Scientist: The target is the DUF4241 domain-containing protein from Massilimicrobiota: MNNIEKITKRDNVEYIGDIELDKECTVSDPCYNMETWCMCKLKDMLPGNYHCFIKKNNDGLVSTLYIYHEKYIREPKTMIDFVSVDSGQAGFYDSDYFIKTRGKDDEEWKWYKEICSLTYHSDSSELTGGTKDKKCCVSSSGDGDGSYPLFIHKNTKGQIVSACIQYL

The starting nanobody, numbered sequentially along its chain, is: QVQLVESGGGLVQPGGSLRLSCAASRSDSSGLVWGWYRQAPGKERESVASHGTRGNTYYADSVKGRFTISRDNAKNTVYLQMNSLKPEDTAVYYCTTYDRDTYRESWGQGTQVTVSS

In silico complex, binder last:
């Protein structure tokens, strides 16, 4: 059984895609730009491919957004920071990608509108999550706006190999 | 780096209370996220409570309603008030900080809390 299957069976979570991360990951509501101090950063990520998952509660709200390096399944349990949310959503981004998209505040909020379509499916009225450009994953944030704990797990070399935002 | 000095641990009977303190011994602590972790023998270290820069708090389910984290910004000190203590709370408690400006974490040396009749 591969690691995606192990994780989906273990926690009743939904796989939402993969992202490629280098050493630095930005953790933020996509409505913030580089002028905002509310963003979190994770340094010393193990570079590579990460599997992304959401967990929903019985009311259909996203309760947790996870990322796991493809070679790891260890649940992130070390709380290190809080993620601020003002647009009812949050995500994990390759930091260079985030700077080039949201950080530059480009035209007509095109990127931001695309992110919103990943976290809310208007056809089904579903609050959910998704990935984009293999460089970001995002989800709706439980009850919406708020401040939510960020958890990580490090391997024996001190590199971050999994993380989650716990909304509920 | 931030130097952390913990105090307040000890031996207490079930149902009792303790208050842990952790003071930063150096420089401006603005921008620090404070935390308390604990580790019982033979078990994984777990997050207990955290206090963000904007007054937001997190508590592990096992301590909600019994433990309260608070912060005195003027003294660069964080507290953990532990009420209704249970034998399961027996552990070494570590004070931590995470610096949002430098992305560095710091750890105290730990203080023993023992809950036993």

Every structure and effect on binding here comes from computation, not experiment. What does N56E in the binder's CDR2 do?

Colleague: It is expected to enhance affinity. Asparagine rests against target F82 and hydrogen-bonds to target S147, while glutamate keeps only the F82 contact, so the contacts don't explain the gain. This mutant becomes the best design so far.

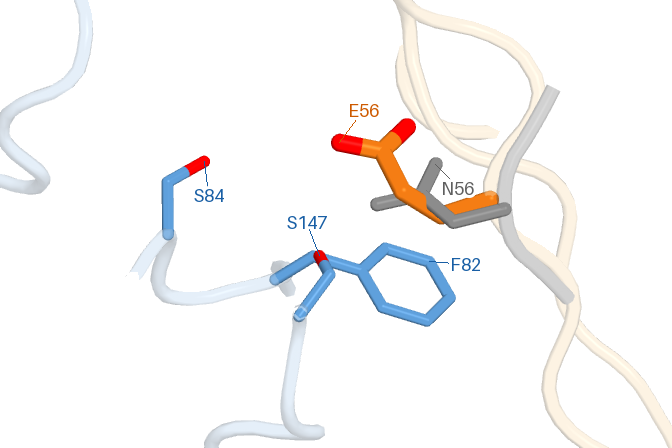
N56E near target F82, S84 and S147, with the old side chain gray, the new one orange and target residues blue. Each close-up shows one of several predicted models, with close polar atoms joined by dashes; the text counts only contacts that most of the models share.

Scientist: Building on that, what about R54L with E56R, both in CDR2?

Colleague: Predicted affinity is much lower. Leucine gives up the contact R54 makes with target W37, while R56 lies against target F82 and S147 with the charge reversed. Binder S47 also loses its hydrogen bond to the target's M79 backbone. Either replacement could be responsible.

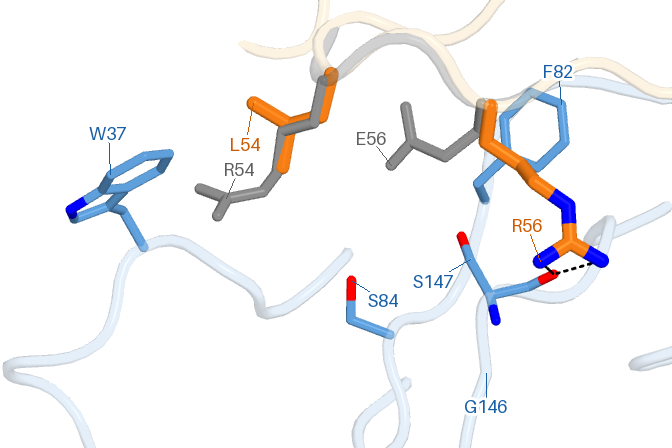
R54L and E56R with target W37, F82, S84 and S147.

Scientist: And E56T alone?

Colleague: The modelled interaction gets much weaker, although threonine touches target S147 as well as F82. Glutamate's charge or reach may matter, but the contacts offer no clear reason. E56 stays.

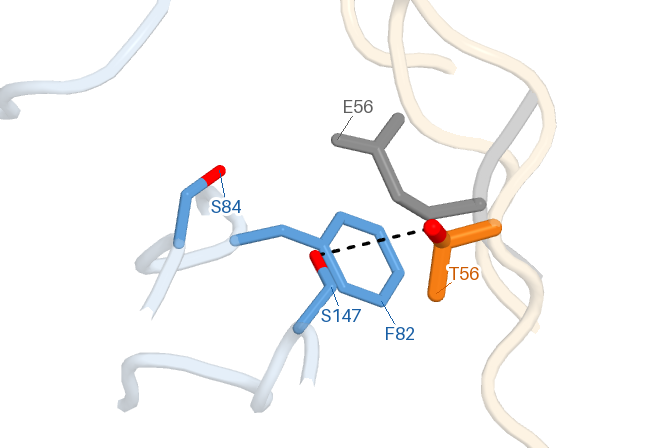
E56T beside target F82, S84 and S147.

Scientist: What happens with R100W in CDR3?

Colleague: That mutant is far less likely to bind, by the model. Arginine forms a salt bridge with target D81 and a hydrogen bond to the target's M39 backbone. The mutant cannot be placed reliably, but a bulky, neutral ring presumably makes a poor substitute for that charge pairing.

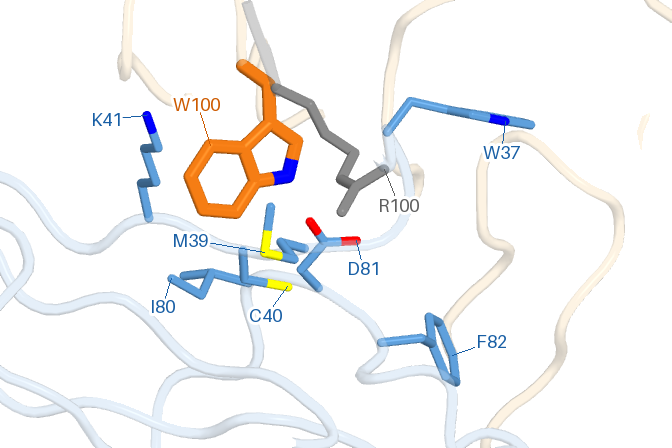
R100W with target M39, C40, K41 and D81.

Scientist: How about S50L and T53V in CDR2?

Colleague: Together they are expected to reduce affinity. Leucine keeps serine's contacts with target M79 and F82 and adds D81, while position 53 has no lasting contact either way. Binder S47 gains packing against target M79, and binder Y58 a hydrogen bond to target Q166. A greasy group beside charged D81 may offset these additions, though neither replacement is tested alone.

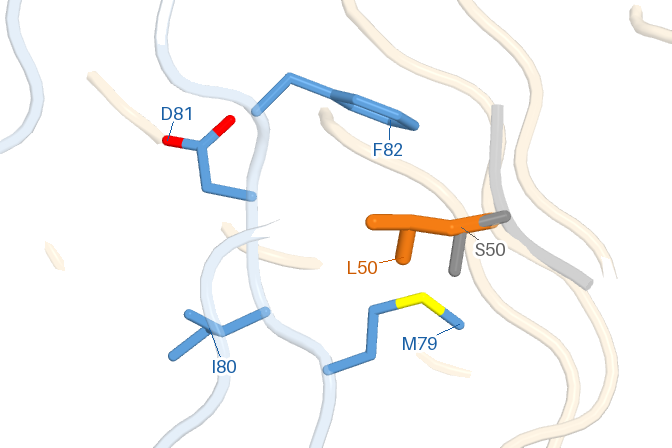
S50L among target M79, I80, D81 and F82.

Scientist: What if CDR2 takes T57V and Y58V?

Colleague: We would expect a weaker binder. Position 57 only grazes target F82 in either form. Y58 spreads across target M79, F82, P149 and F151, and the shorter valine misses F151, which may account for some of the loss. Binder S47 also loses its hydrogen bonds to the target backbone at K77 and M79, and binder Y98 leaves target D81.

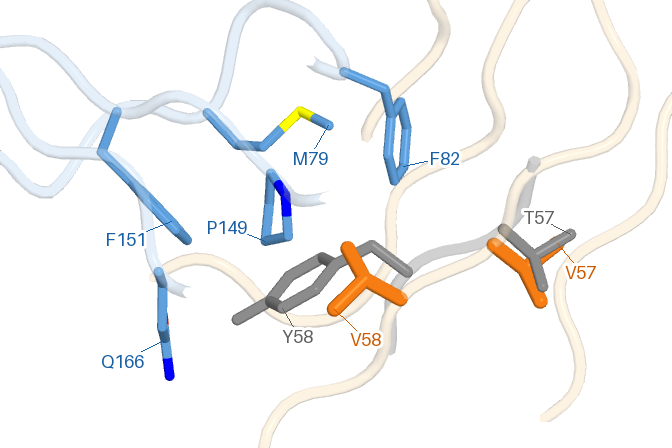
T57V and Y58V with target M79, F82, P149 and F151.

Scientist: And Y58L paired with Y103Q in CDR3?

Colleague: Predicted affinity is far lower. Leucine retains target F82 and P149 but not M79 or F151. Binder S47 loses both hydrogen bonds, and binder S50 leaves target F82. Where Y103 leans on target K41 and K43, glutamine bonds to their backbones and touches L42 and K43. Losing either aromatic ring could be the cause.

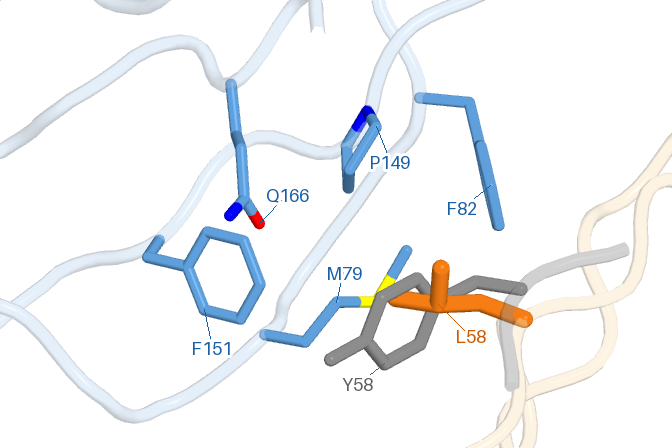
Y58L facing target M79, F82, P149 and F151.

Scientist: What does R100N do?

Colleague: It is expected to reduce affinity. Asparagine hydrogen-bonds to target D81, but the salt bridge and the bond to target M39 disappear. So do both hydrogen bonds from binder S47 and the contact of binder Y58 with target M79. Together with R100W, this suggests the site prefers a long, positive side chain.

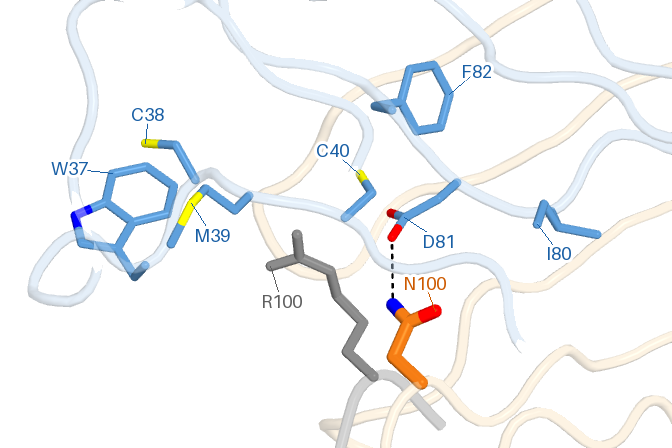
R100N near target W37, M39 and D81.

Scientist: And V33S, in CDR1?

Colleague: By the model, it is much less likely to bind. Valine sits against target D81 and F82, and serine trades that for a hydrogen bond to the target's I80 backbone. Binder E44 gains a salt bridge to target K77, but binder S47 loses both bonds and binder Y58 leaves target M79. Nonpolar packing seems worth more here than a polar contact.

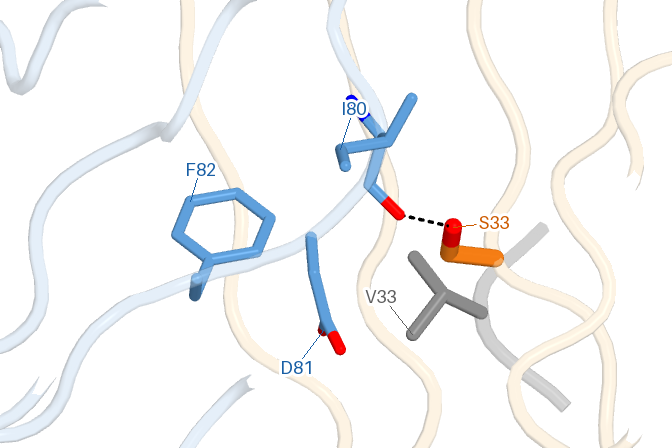
V33S beside target I80, D81 and F82.

Scientist: What about V33P with Y103G?

Colleague: The modelled interaction becomes far weaker. Proline keeps target D81 but loses F82. Glycine gives up the packing against target K41 and K43, although its backbone bonds to target K154. Both replacements remove packing and could alter loop shape, so their effects can't be separated.

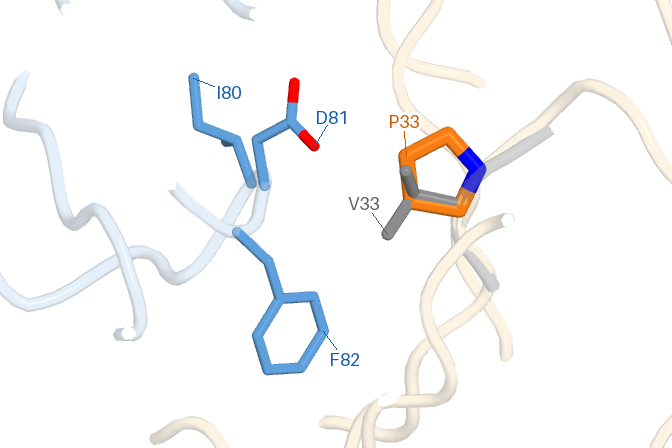
V33P with target I80, D81 and F82.

Scientist: How does Y58G fare by itself?

Colleague: It is expected to be a much weaker binder. Tyrosine's contacts with target M79, F82, P149 and F151 dwindle to a brush with F82. Binder S47 and Y98 also lose their hydrogen bonds to the target backbone. Covering this hydrophobic patch may help seat the rest of the interface.

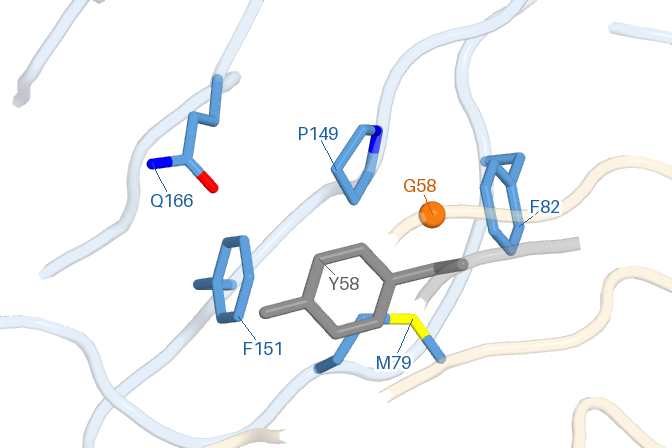
Y58G with target M79, F82, P149 and F151.

Scientist: And Y58W?

Colleague: Predicted affinity is higher. Tryptophan meets the same target residues as tyrosine, and its broader ring plausibly covers their nonpolar surface more fully. W58 joins E56 in the best design so far.

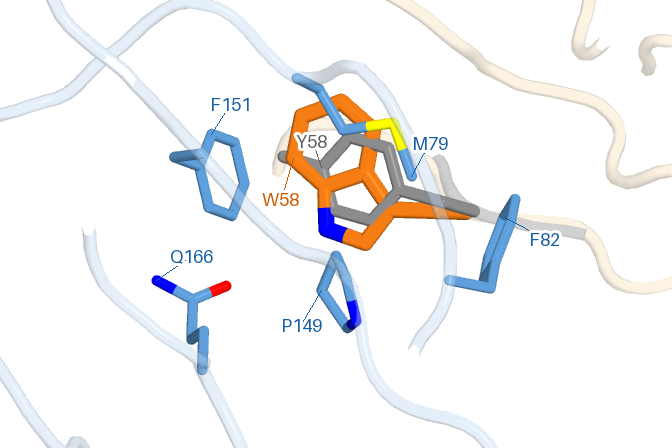
Y58W with target M79, F82, P149 and F151.

Scientist: What comes of G31Y in CDR1 plus Y103W?

Colleague: The modelled interaction gets stronger, and both are carried forward. Position 31 makes no consistent contact before or after. W103 keeps target K41 and K43, whose long aliphatic stems suit a flat ring, and adds C40. Binder E56 gains a hydrogen bond to target S147, while binder S47 loses the one to target K77. The larger ring at 103 is a plausible contributor, but no mutant isolates it.

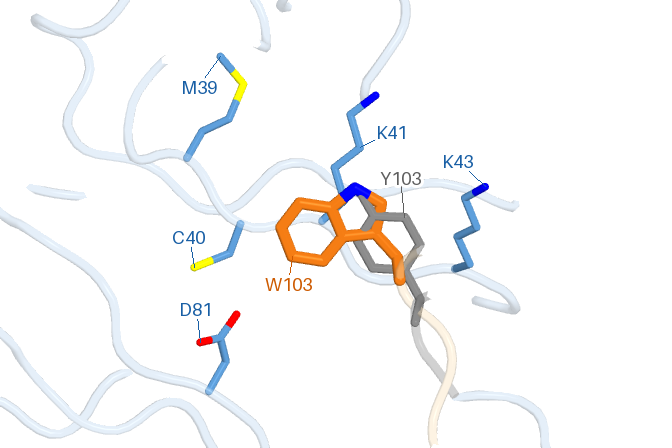
Y103W alongside target C40, K41 and K43.

Scientist: What about T57A with W58K?

Colleague: Binding is far less likely, by the model. No dependable arrangement emerges, so the new contacts are unknown. T57 only skims target F82, whereas W58 covers the hydrophobic patch, so a charged, flexible lysine there may be the problem.

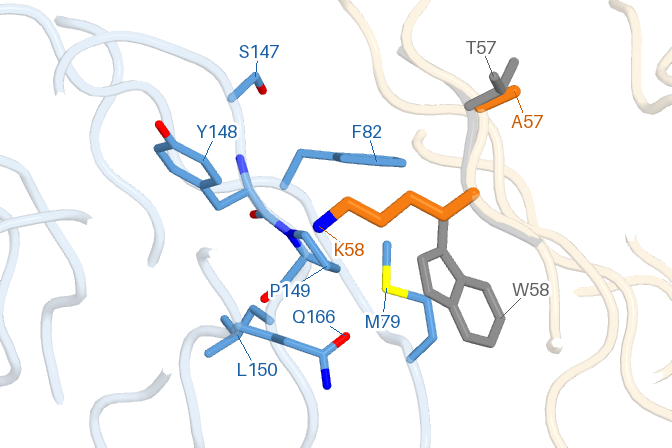
T57A and W58K laid onto the earlier design's pose, near target M79, F82 and P149.

Scientist: And G52F in CDR2 with W103N?

Colleague: That pair is expected to reduce affinity sharply, and again the binder's placement is uncertain. G52 lightly touches target F82, so phenylalanine might crowd it. Asparagine lacks the ring that W103 lays against target C40, K41 and K43. Either or both could matter.

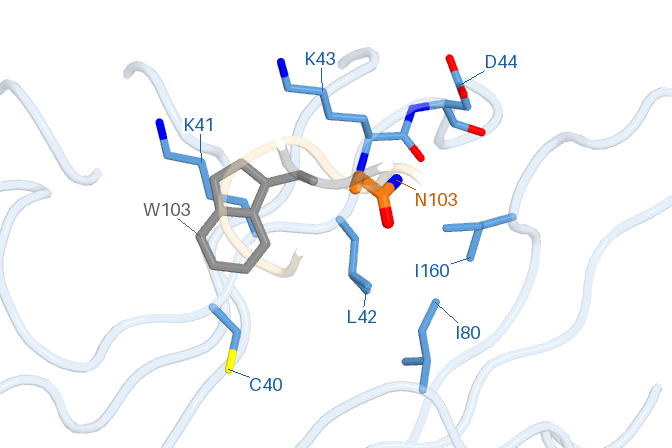
W103N laid onto the earlier design's pose, near target C40, K41 and K43.

Scientist: What do T57D and, in CDR3, Y98G do?

Colleague: They give much lower predicted affinity. Position 57 still just grazes target F82. Y98 hydrogen-bonds to the target's K41 backbone and lies against I80 and D81, and glycine keeps none of this. Binder V33, R100 and E105 also lose contacts with target F82, M39 and I80, respectively. Y98 may brace its neighbours, though the new charge at 57 could contribute too.

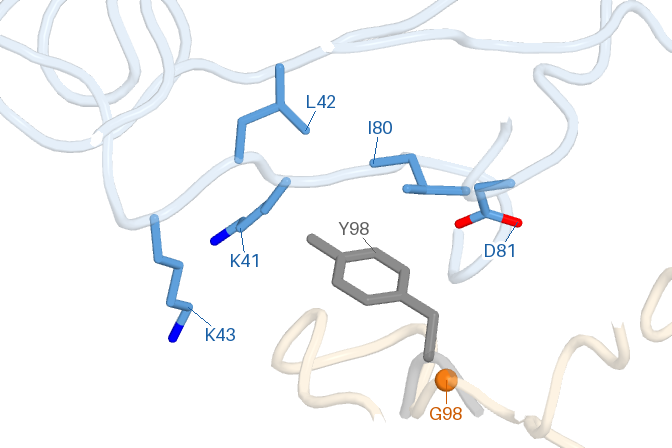
Y98G with target K41, I80 and D81.

Scientist: Which design is best overall?

Colleague: The one carrying G31Y, N56E, Y58W and Y103W. It has a confidently predicted interface and is expected to be a much stronger binder than the start: QVQLVESGGGLVQPGGSLRLSCAASRSDSSYLVWGWYRQAPGKERESVASHGTRGETWYADSVKGRFTISRDNAKNTVYLQMNSLKPEDTAVYYCTTYDRDTWRESWGQGTQVTVSS

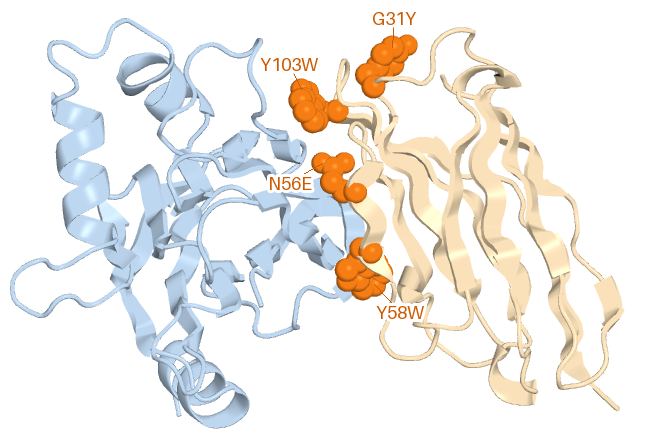
The whole final complex, with the target pale blue, the binder pale orange and the side chains from G31Y, N56E, Y58W and Y103W as orange spheres.

Scientist: So what does this target want from a binder?

Colleague: The predictions favor a large aromatic at binder position 58, preferably tryptophan, over target M79, F82, P149 and F151. They favor arginine at 100 to pair with target D81, nonpolar valine at 33 against target D81 and F82, and glutamate at 56 near target F82 and S147. Aromatics at 98 and 103, around target K41, also look useful, though that evidence comes from paired replacements.

In the binder's framework, Y37 and S47 bond to the target's M79 backbone and E44 pairs with target R74, while E105 in CDR3 pairs with target K154. None of these is tested directly.

The predictions argue against shrinking the aromatics, removing the charge at 100, making 33 polar and, less certainly, adding bulk at 50 or 52. They also warn against trading established packing for a new hydrogen bond.